Tuning a nanobody against an Hpt domain-containing protein from Acetobacteraceae

The starting design was a nanobody that sat with its CDR1 and CDR3 loops against a mostly helical face of an Hpt domain-containing protein from Acetobacteraceae. All structures and binding effects described here were computed, not measured.

Target sequence: MSAIDPEIAGQLATDLPRDVFRTIVQTFEVDLARLVSEMIAAVKANDLEEYRRGAHGLAGAAGAIGARDLERAARRAMDPKDQTPPVTMIRDIGSLAQAALTELSALAREG

Starting nanobody: EVQLVESGGGLVQPGGSLRLSCAASGRTAFRFAMGWYRQAPGKGRELVAGIDSTGGSIGYADSVKGRFTISRDNAKNTLYLQMNSLRPEDTAVYYCAFNLGGFSSFRVENYYYWGQGTLVTVSS

Computed backbone of the complex, before any changes:
Amino acid sequence: MSAIDPEIAGQLATDLPRDVFRTIVQTFEVDLARLVSEMIAAVKANDLEEYRRGAHGLAGAAGAIGARDLERAARRAMDPKDQTPPVTMIRDIGSLAQAALTELSALAREG
Amino acid sequence: EVQLVESGGGLVQPGGSLRLSCAASGRTAFRFAMGWYRQAPGKGRELVAGIDSTGGSIGYADSVKGRFTISRDNAKNTLYLQMNSLRPEDTAVYYCAFNLGGFSSFRVENYYYWGQGTLVTVSS
């Protein structure tokens, strides 16, 4: 099971200039780290609105690049009815984000 | 290859209205959040308005809230900016761009694949 939907990855690689695709992958890596850090800080500050705002950002980014498992985890984190503890969600998101980055980086190098 | 083409700019008097359009050459850009940015002479690009890939989350710069409306038609691969109550300080080249969707910041460094822009001049 791939972390990145191969149909979406193929469309992005075909439709975007190679340097744009590489830039998107690099930006995804940087923004993912930032958003996860912001979500961690929000949990420490007991600011659930900011935590869920970060999760909304992750869901959009993950959906755009075809990281479907990461997108689903992020959408759970943004849902106030989901009872999963934020620290558990952040750990799950981190694992899924690493899998997605590994596949995206490989796709960017192949081009 | 994705292309973004802005149109609808022109010369308008203060208080007037314009509607900008941004057409994409396919749906790939419209998988992403999109936005309008503007650049006045001698200044950097600044965010005007952003909209996520579904239209569910919208943000505006404080300077344009209540006057500008962003919208998107994903079936036509077209982004719009309705600009009302235009002021001389709105004079700028307006660009559309796409971004990894859902980011809480619609910052310029997060947007990729800028169009050529369309000039809006607000003057008597």
């Amino acid at each position: 099971m791939s972390a990145i939907d191969p149909e979406i990855a193929g469309q992005l690689a075909t439709d975007l200039p190679r340097d744009v695709f590489r830039t998107i992958v690099q930006t995804f890596e940087v923004d993912l780290a930032r958003l996860v850090s912001e979500m961690i800080a929000a949990v420490k500050a007991n600011d659930l609105e900011e935590y869920r705002r970060g999760a909304h950002g992750l869901a959009g980014a993950a959906g755009a690049i075809g990281a479907r498992d990461l997108e689903r985890a992020a959408r759970r984190a943004m849902d106030p009815k989901d009872q999963t503890p934020p620290v558990t969600m952040i750990r799950d998101i981190g694992s899924l984000a690493q899998a997605a980055l590994t596949e995206l980086s490989a796709l960017a190098r192949e081009g | 290859e994705v292309q973004l083409v802005e149109s609808g700019g022109g010369l308008v008097q203060p208080g007037g209205s314009l509607r900008l359009s941004c057409a994409a050459s396919g749906r790939t850009a419209f998988r992403f959040a999109m936005g309008w940015y503007r650049q006045a002479p001698g200044k950097g690009r600044e965010l005007v308005a952003g909209i996520d890939s579904t239209g569910g989350s919208i943000g505006y710069a404080d300077s344009v809230k209540g006057r500008f409306t962003i919208s998107r038609d994903n079936a036509k691969n077209t982004l719009y900016l309705q600009m009302n109550s235009l002021r001389p300080e709105d004079t700028a080249v307006y660009y559309c761009a796409f971004n990894l969707g859902g980011f809480s910041s619609f910052r310029v460094e997060n947007y990729y694949y800028w169009g050529q822009g369309t000039l809006v001049t607000v003057s008597s």

Numbering runs sequentially along each chain, without an antibody scheme. In CDR1, T28 hydrogen bonded to target D15, R31 lay against target I8 and hydrogen bonded to the backbone of G63 and A64, and F32 nestled among target L12, I24 and A64. In CDR3, F98, L100 and Y112 met target L16, I24 and T23 respectively, while F103 covered target D31, L35 and A61. The nanobody's N-terminus rested beside target D15 to P17. Each round made substitutions in the best nanobody so far, called the reference.

Round 1 tried T28V, which was predicted to diminish binding. Valine has nearly the shape of threonine but lacks the hydroxyl, so losing the hydrogen bond to target D15 was a plausible cause. The variant could not be placed reliably on the target and was dropped.

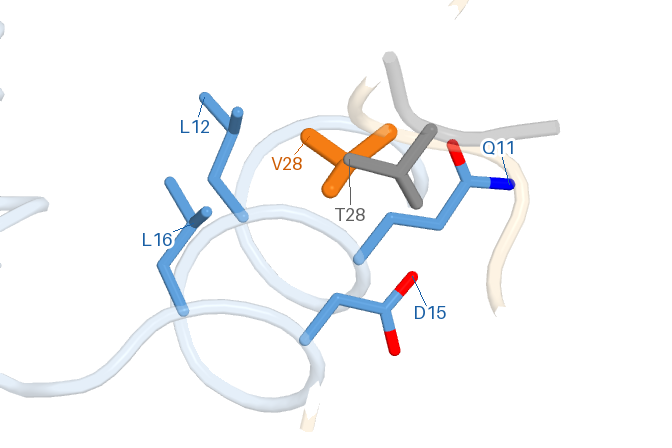
T28V beside target Q11, L12, D15 and L16, with the old side chain gray, the new one orange and target residues blue. Throughout, dashed lines are the polar contacts of just the one model drawn; the text follows the consensus of the predictions, so the two can differ.

In round 2, T28K sharply diminished predicted binding. Lysine might seem a natural partner for acidic target D15, but no dependable pose emerged. Its long, charged chain probably suited the spot beside target L16 less well than compact threonine, which stayed.

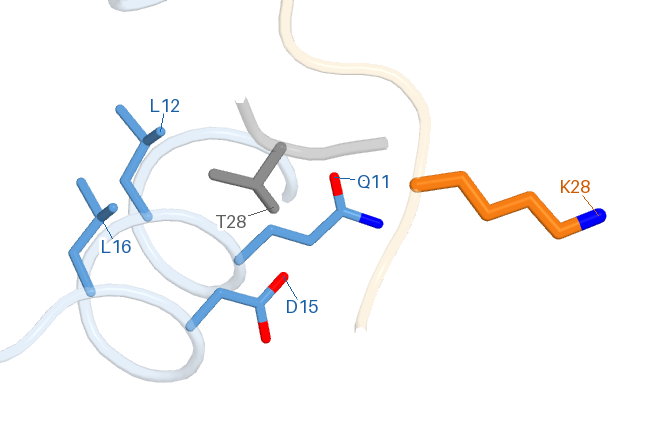
T28K laid onto the earlier pose, near target Q11, L12, D15 and L16.

Round 3 combined R31L/S57M/G102F, and predicted binding was greatly diminished. Binder S57 and G102 had made no lasting contacts, whereas R31 had hydrogen bonded to the backbone of target G63 and A64, something a leucine side chain cannot do. That made R31L a suspect, though three changes and an uncertain pose left the cause open.

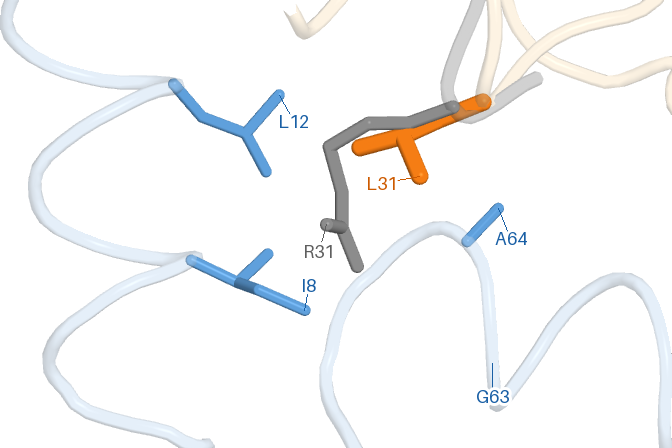
R31L with target I8, L12, G63 and A64.

With S57G/S105R/Y113H in round 4, predicted binding was essentially unchanged. Binder positions 57 and 113 had no steady partner before or after. The new R105 formed a salt bridge with target E50 but also approached the positive target R34, so attraction and repulsion may have cancelled. The starting design remained the reference.

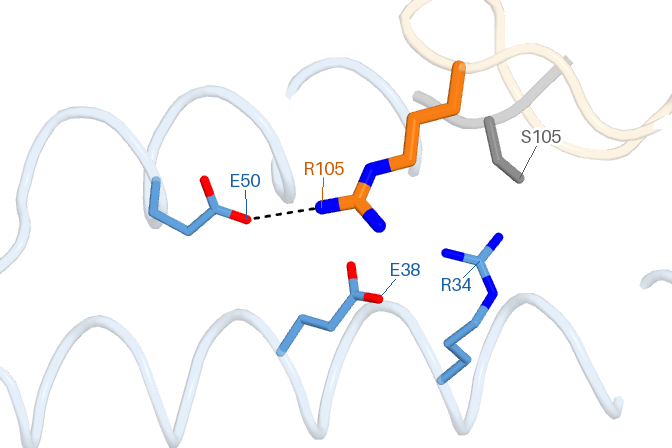
S105R among target R34, E38 and E50.

Round 5 tried G102A, which was predicted to boost binding. Where glycine had made no lasting contact, the alanine's backbone hydrogen bonded to target D31, although neighboring binder F103 lost its contact with target A61. Alanine restricts backbone freedom and may have steadied CDR3 in a useful shape. This variant became the reference.

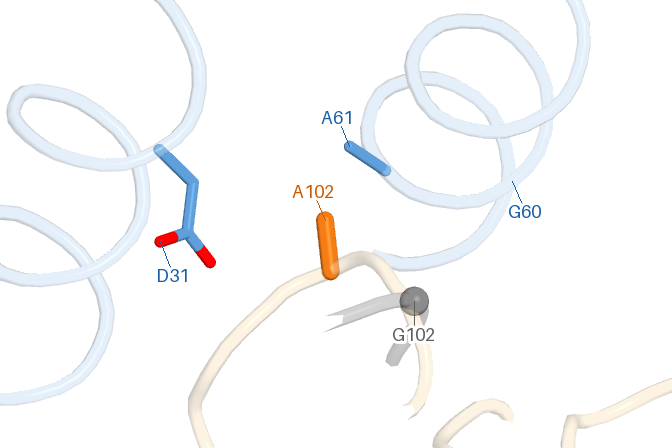
G102A near target D31, G60 and A61, with the old binder laid onto the new pose.

T28I, in round 6, diminished predicted binding and was not kept. Isoleucine leaned on target Q11 and L12, giving up threonine's hydrogen bond to D15 and its packing against D15 and L16. In this background, the new nonpolar contacts apparently did not repay that loss.

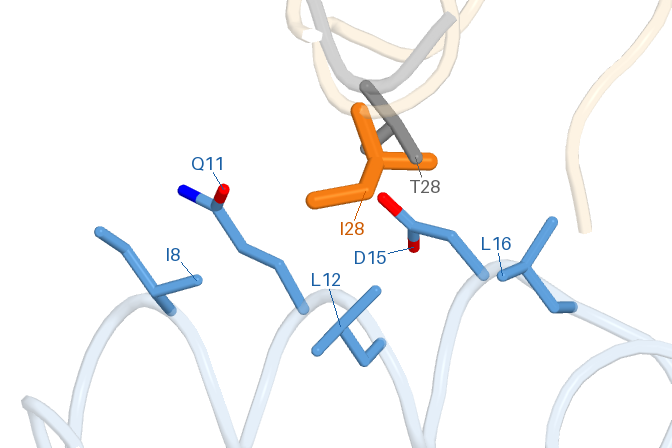
T28I with target I8, Q11, L12, D15 and L16.

Round 7 made the single substitution R31V, and modelled binding diminished steeply, with no trustworthy pose. Arginine had lain against target I8 and A64 while hydrogen bonding to the backbone of G63 and A64. Valine has neither that reach nor side-chain donors, and these seemed to matter more than any relief from repulsion by nearby target R68.

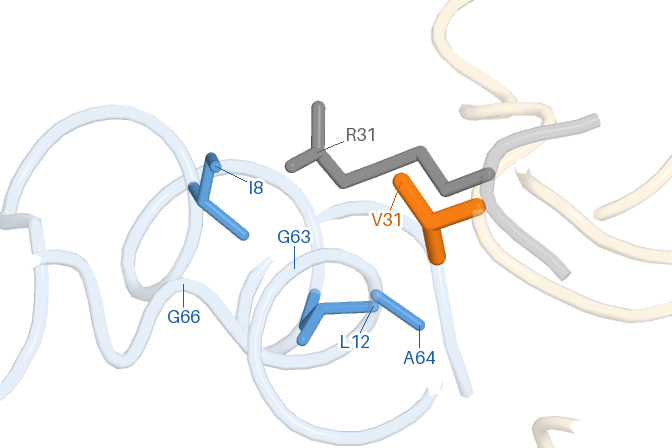
R31V beside target I8, G63, A64 and G66.

Round 8 combined T28I/L100A/S104F, which was predicted to boost binding greatly. The nanobody shifted on the target, and I28 now reached target L16 as well as Q11 and L12. The smaller A100 kept leucine's contacts with target T23 and I24, while F104 found no steady partner. Binder F103 gained packing against target D31 and A61, and binder V2 stopped packing against target D15.

Since T28I alone had been unfavorable, its companions evidently mattered. Perhaps trimming position 100 let the loops settle where isoleucine fitted better, but neither L100A nor S104F was tested alone. All three substitutions entered the reference.

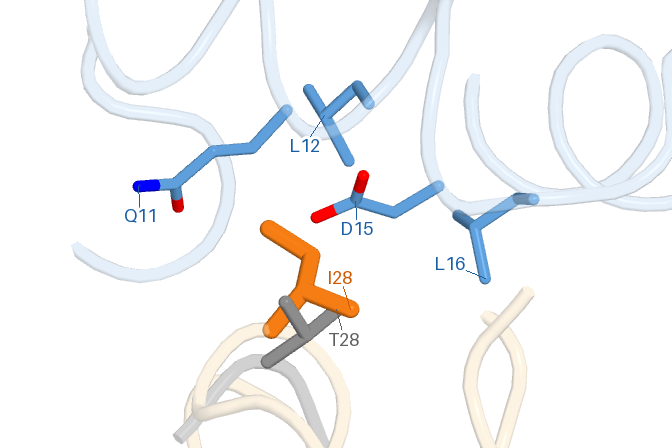
T28I alongside target Q11, L12, D15 and L16.

F32Y/S53T/N110Y followed in round 9 and strongly diminished predicted binding, leaving the pose unresolved. Binder S53 had only grazed target G60, and binder N110 target T23 and T27. F32, however, had sat among target L12, I24, A64 and I65, a nonpolar patch where tyrosine's hydroxyl might lack a partner. The added bulk at position 110 could also have contributed.

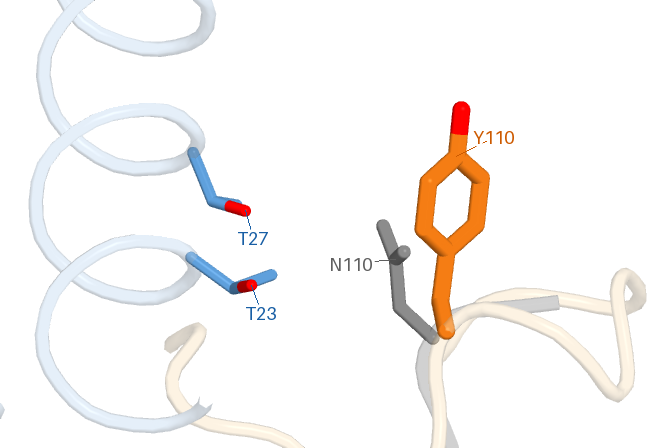
N110Y laid onto the earlier pose, near target T23 and T27.

In round 10, R27N/I28L/A100W was predicted to diminish binding severely. Binder R27 had only brushed target E7 and Q11, while I28 and A100 had both been packed against the target. Tryptophan may have been too large for alanine's place against target T23 and I24, but without a reliable pose this could not be separated from the CDR1 changes.

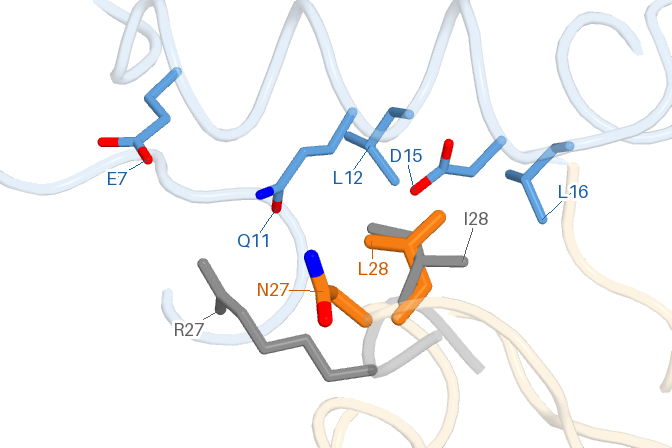
I28L and R27N with target E7, Q11, L12, D15 and L16.

Round 11 introduced R31K/F32I/Y112N, and expected binding diminished drastically. No convincing pose was found. Lysine keeps the charge of R31 but not the branched hydrogen-bonding group suited to the target backbone at G63 and A64. The other substitutions removed aromatic rings from the target's L12 and I24 patch and from target V20. Any of these losses could have mattered.

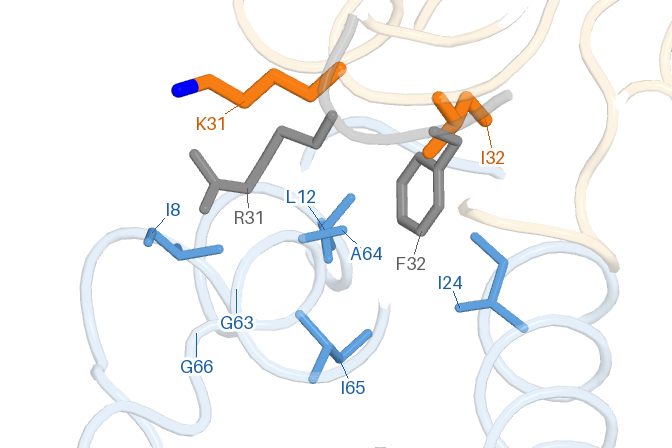
R31K and F32I with target I8, L12, I24, G63 and A64.

A29I, in round 12, left predicted binding about level. The isoleucine just reached target L16, where alanine had made no steady contact. Binder Y112 gained a hydrogen bond to target T23 and binder W114 met target V20, but the backbone hydrogen bond between binder V2 and target D15 disappeared. The trade appeared even, and the reference stood.

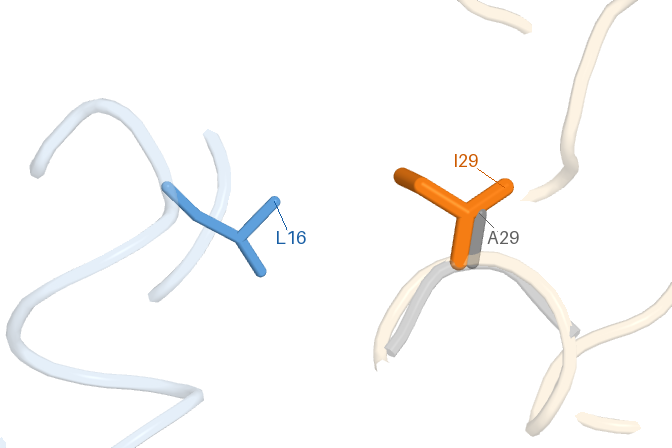
A29I next to target L16.

Round 13 tested T54S/F98W/G101Y, which greatly diminished computed binding. The new Y101 lay against target T23 and T27 and, as the nanobody moved, its R27 formed a salt bridge with target D15. Meanwhile, binder position 98 lost target V20, R31 lost its packing against target A64, A100 lost target T23, and V2 lost its backbone bond to target D15. Position 54 gave up only a faint contact. The larger rings seemed to win new contacts by displacing better ones.

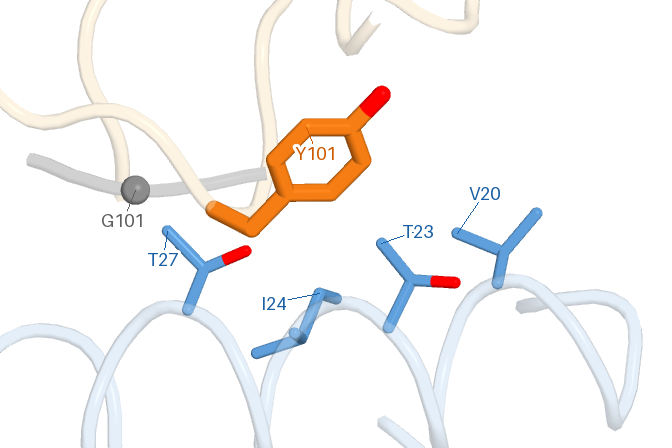
G101Y with target V20, T23, I24 and T27.

For R27Y/R31L/A102Y in round 14, the prediction was heavily diminished binding and no settled pose. The arginine that bonded to the target backbone was again missing. Tyrosine may also have crowded the space where binder A102 had lightly touched target D31, G60, A61 and A64, though its effect was not isolated.

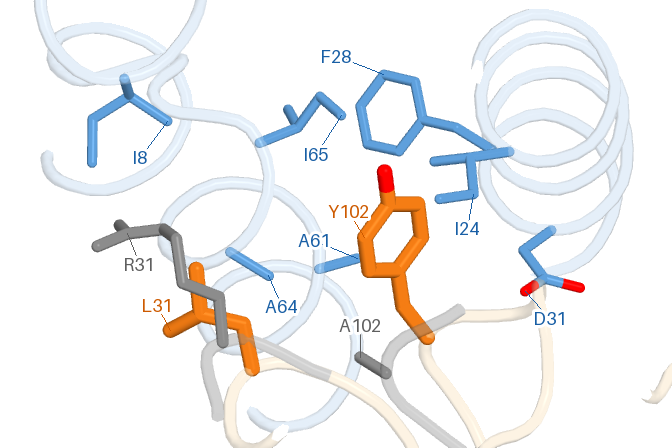
A102Y and R31L with target I8, F28, D31, A61 and A64.

Round 15 brought R27E/G101L/Y112W, predicted to diminish binding by a wide margin. Despite their size, neither L101 nor W112 held a target contact, so tyrosine's packing against target V20 was lost, and E27 only skimmed target Q11. In the altered pose, binder I28 gained target D15 and binder Y113 gained target P17. That apparently could not offset R31, A100 and F103 losing their packing against target A64, T23 and L35 respectively.

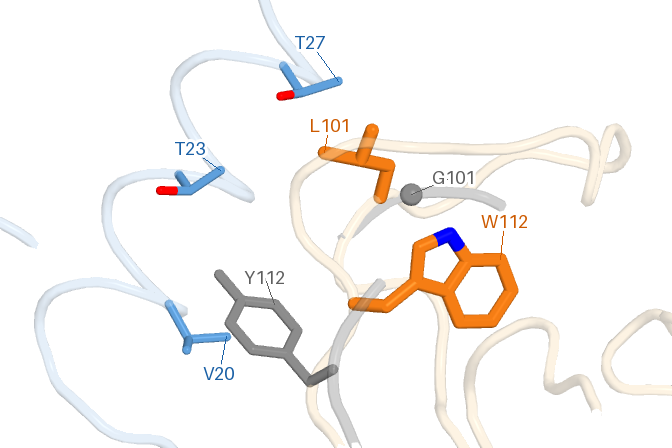
Y112W and G101L near target V20, T23 and T27.

In round 16, I28K/F32L/A102G sharply diminished predicted binding, and the pose was uncertain. The set put a charge where isoleucine had met target L12 and L16, shrank the side chain facing target I24 and A64, and reversed the favorable alanine of round 5. Each was a plausible cost.

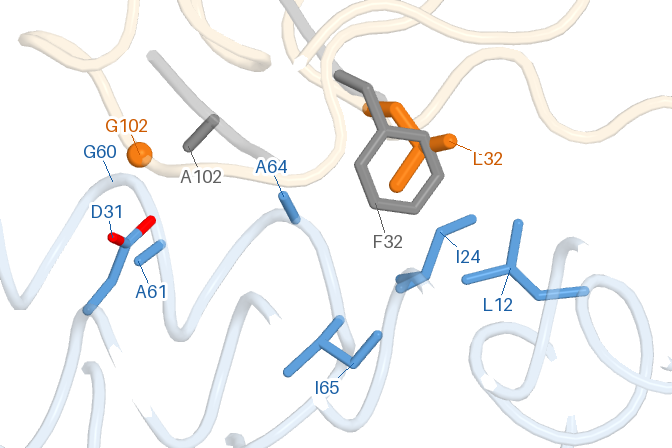
F32L and A102G with target L12, I24, D31, A61 and A64.

Round 17 used R31L/A100P/A102L, and modelled binding was again much diminished, with no credible placement. Losing arginine's hydrogen bonds to target G63 and A64 might have been enough, judging by R31V. Proline could also have distorted CDR3 beside target T23 and I24, and L102 could have crowded target A61.

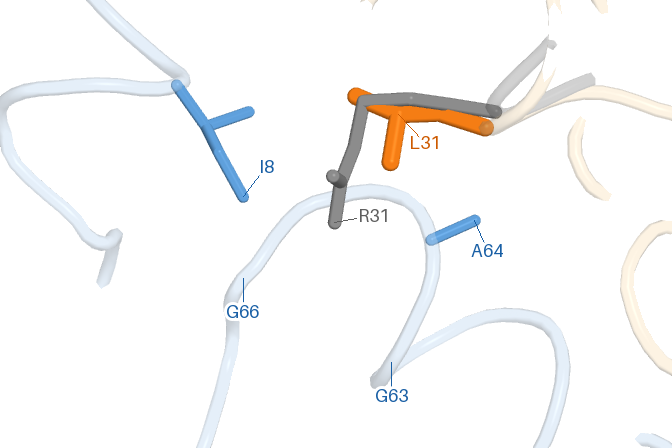
R31L beside target I8, G63, A64 and G66.

G56S, in round 18, made no appreciable difference to predicted binding. The serine gave this CDR2 position a glancing contact with target H56, presumably too slight to matter, and was not carried forward.

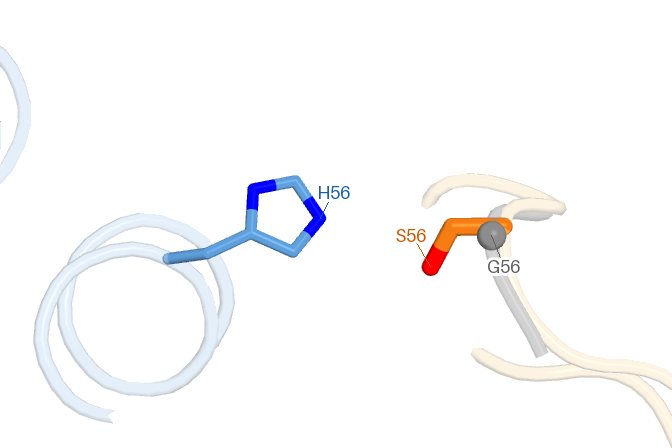
Binder G56S next to target H56.

Round 19 combined A29I/I58T/N110D, which was predicted to boost binding. I29 brushed target L16, position 58 still had no steady contact, and D110 lost asparagine's light touch on target T23 and T27. Elsewhere, binder A102 settled against target A61 and binder W114 against target V20, while V2 lost its backbone bond to target D15. A29I alone had been neutral, suggesting a role for I58T or N110D, but their own contacts did not explain the gain. All three were kept.

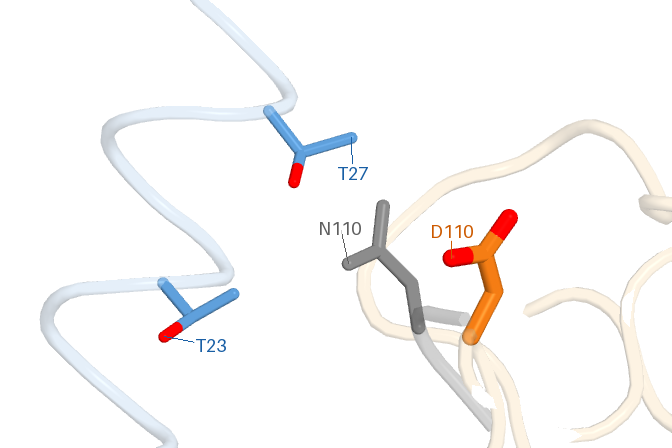
N110D near target T23 and T27.

That variant was the best overall, carrying T28I/A29I/I58T/L100A/G102A/S104F/N110D from rounds 5, 8 and 19. Its predicted binding was far better than the starting design's, and its interface was modelled with confidence.

Final nanobody: EVQLVESGGGLVQPGGSLRLSCAASGRIIFRFAMGWYRQAPGKGRELVAGIDSTGGSTGYADSVKGRFTISRDNAKNTLYLQMNSLRPEDTAVYYCAFNAGAFFSFRVEDYYYWGQGTLVTVSS

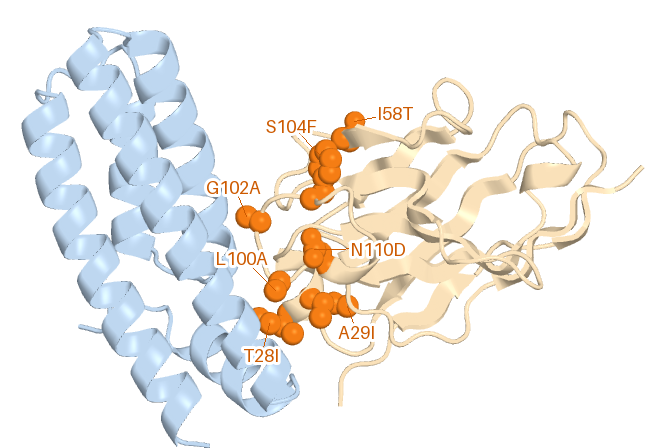
The final complex, with the target pale blue, the binder pale orange and side chains that differ from the start as orange spheres.

For this target, the predictions favored a largely nonpolar interface with arginine at binder position 31, hydrogen bonded to the target backbone at G63 and A64. They favored phenylalanine at 32, against target L12, I24 and A64, although replacements there were only tried in combination. Binder F103, never varied, covered target D31, L35, G57 and A61, and the rings of binder F98, Y112 and W114 gathered around target V20. Small alanines suited binder positions 100 and 102, facing target T23, I24 and A61. Isoleucine at 28 was favored only once L100A/S104F came with it; before that, threonine's hydrogen bond appeared preferable.

The predictions argued against replacing binder R31, putting lysine at 28, or loading positions 100 to 102 with bulky side chains, though that last warning rested on combined substitutions. New contacts at the edge, even a salt bridge, brought little predicted benefit by themselves, and variants that gained contacts while loosening R31 and A100 fared far worse.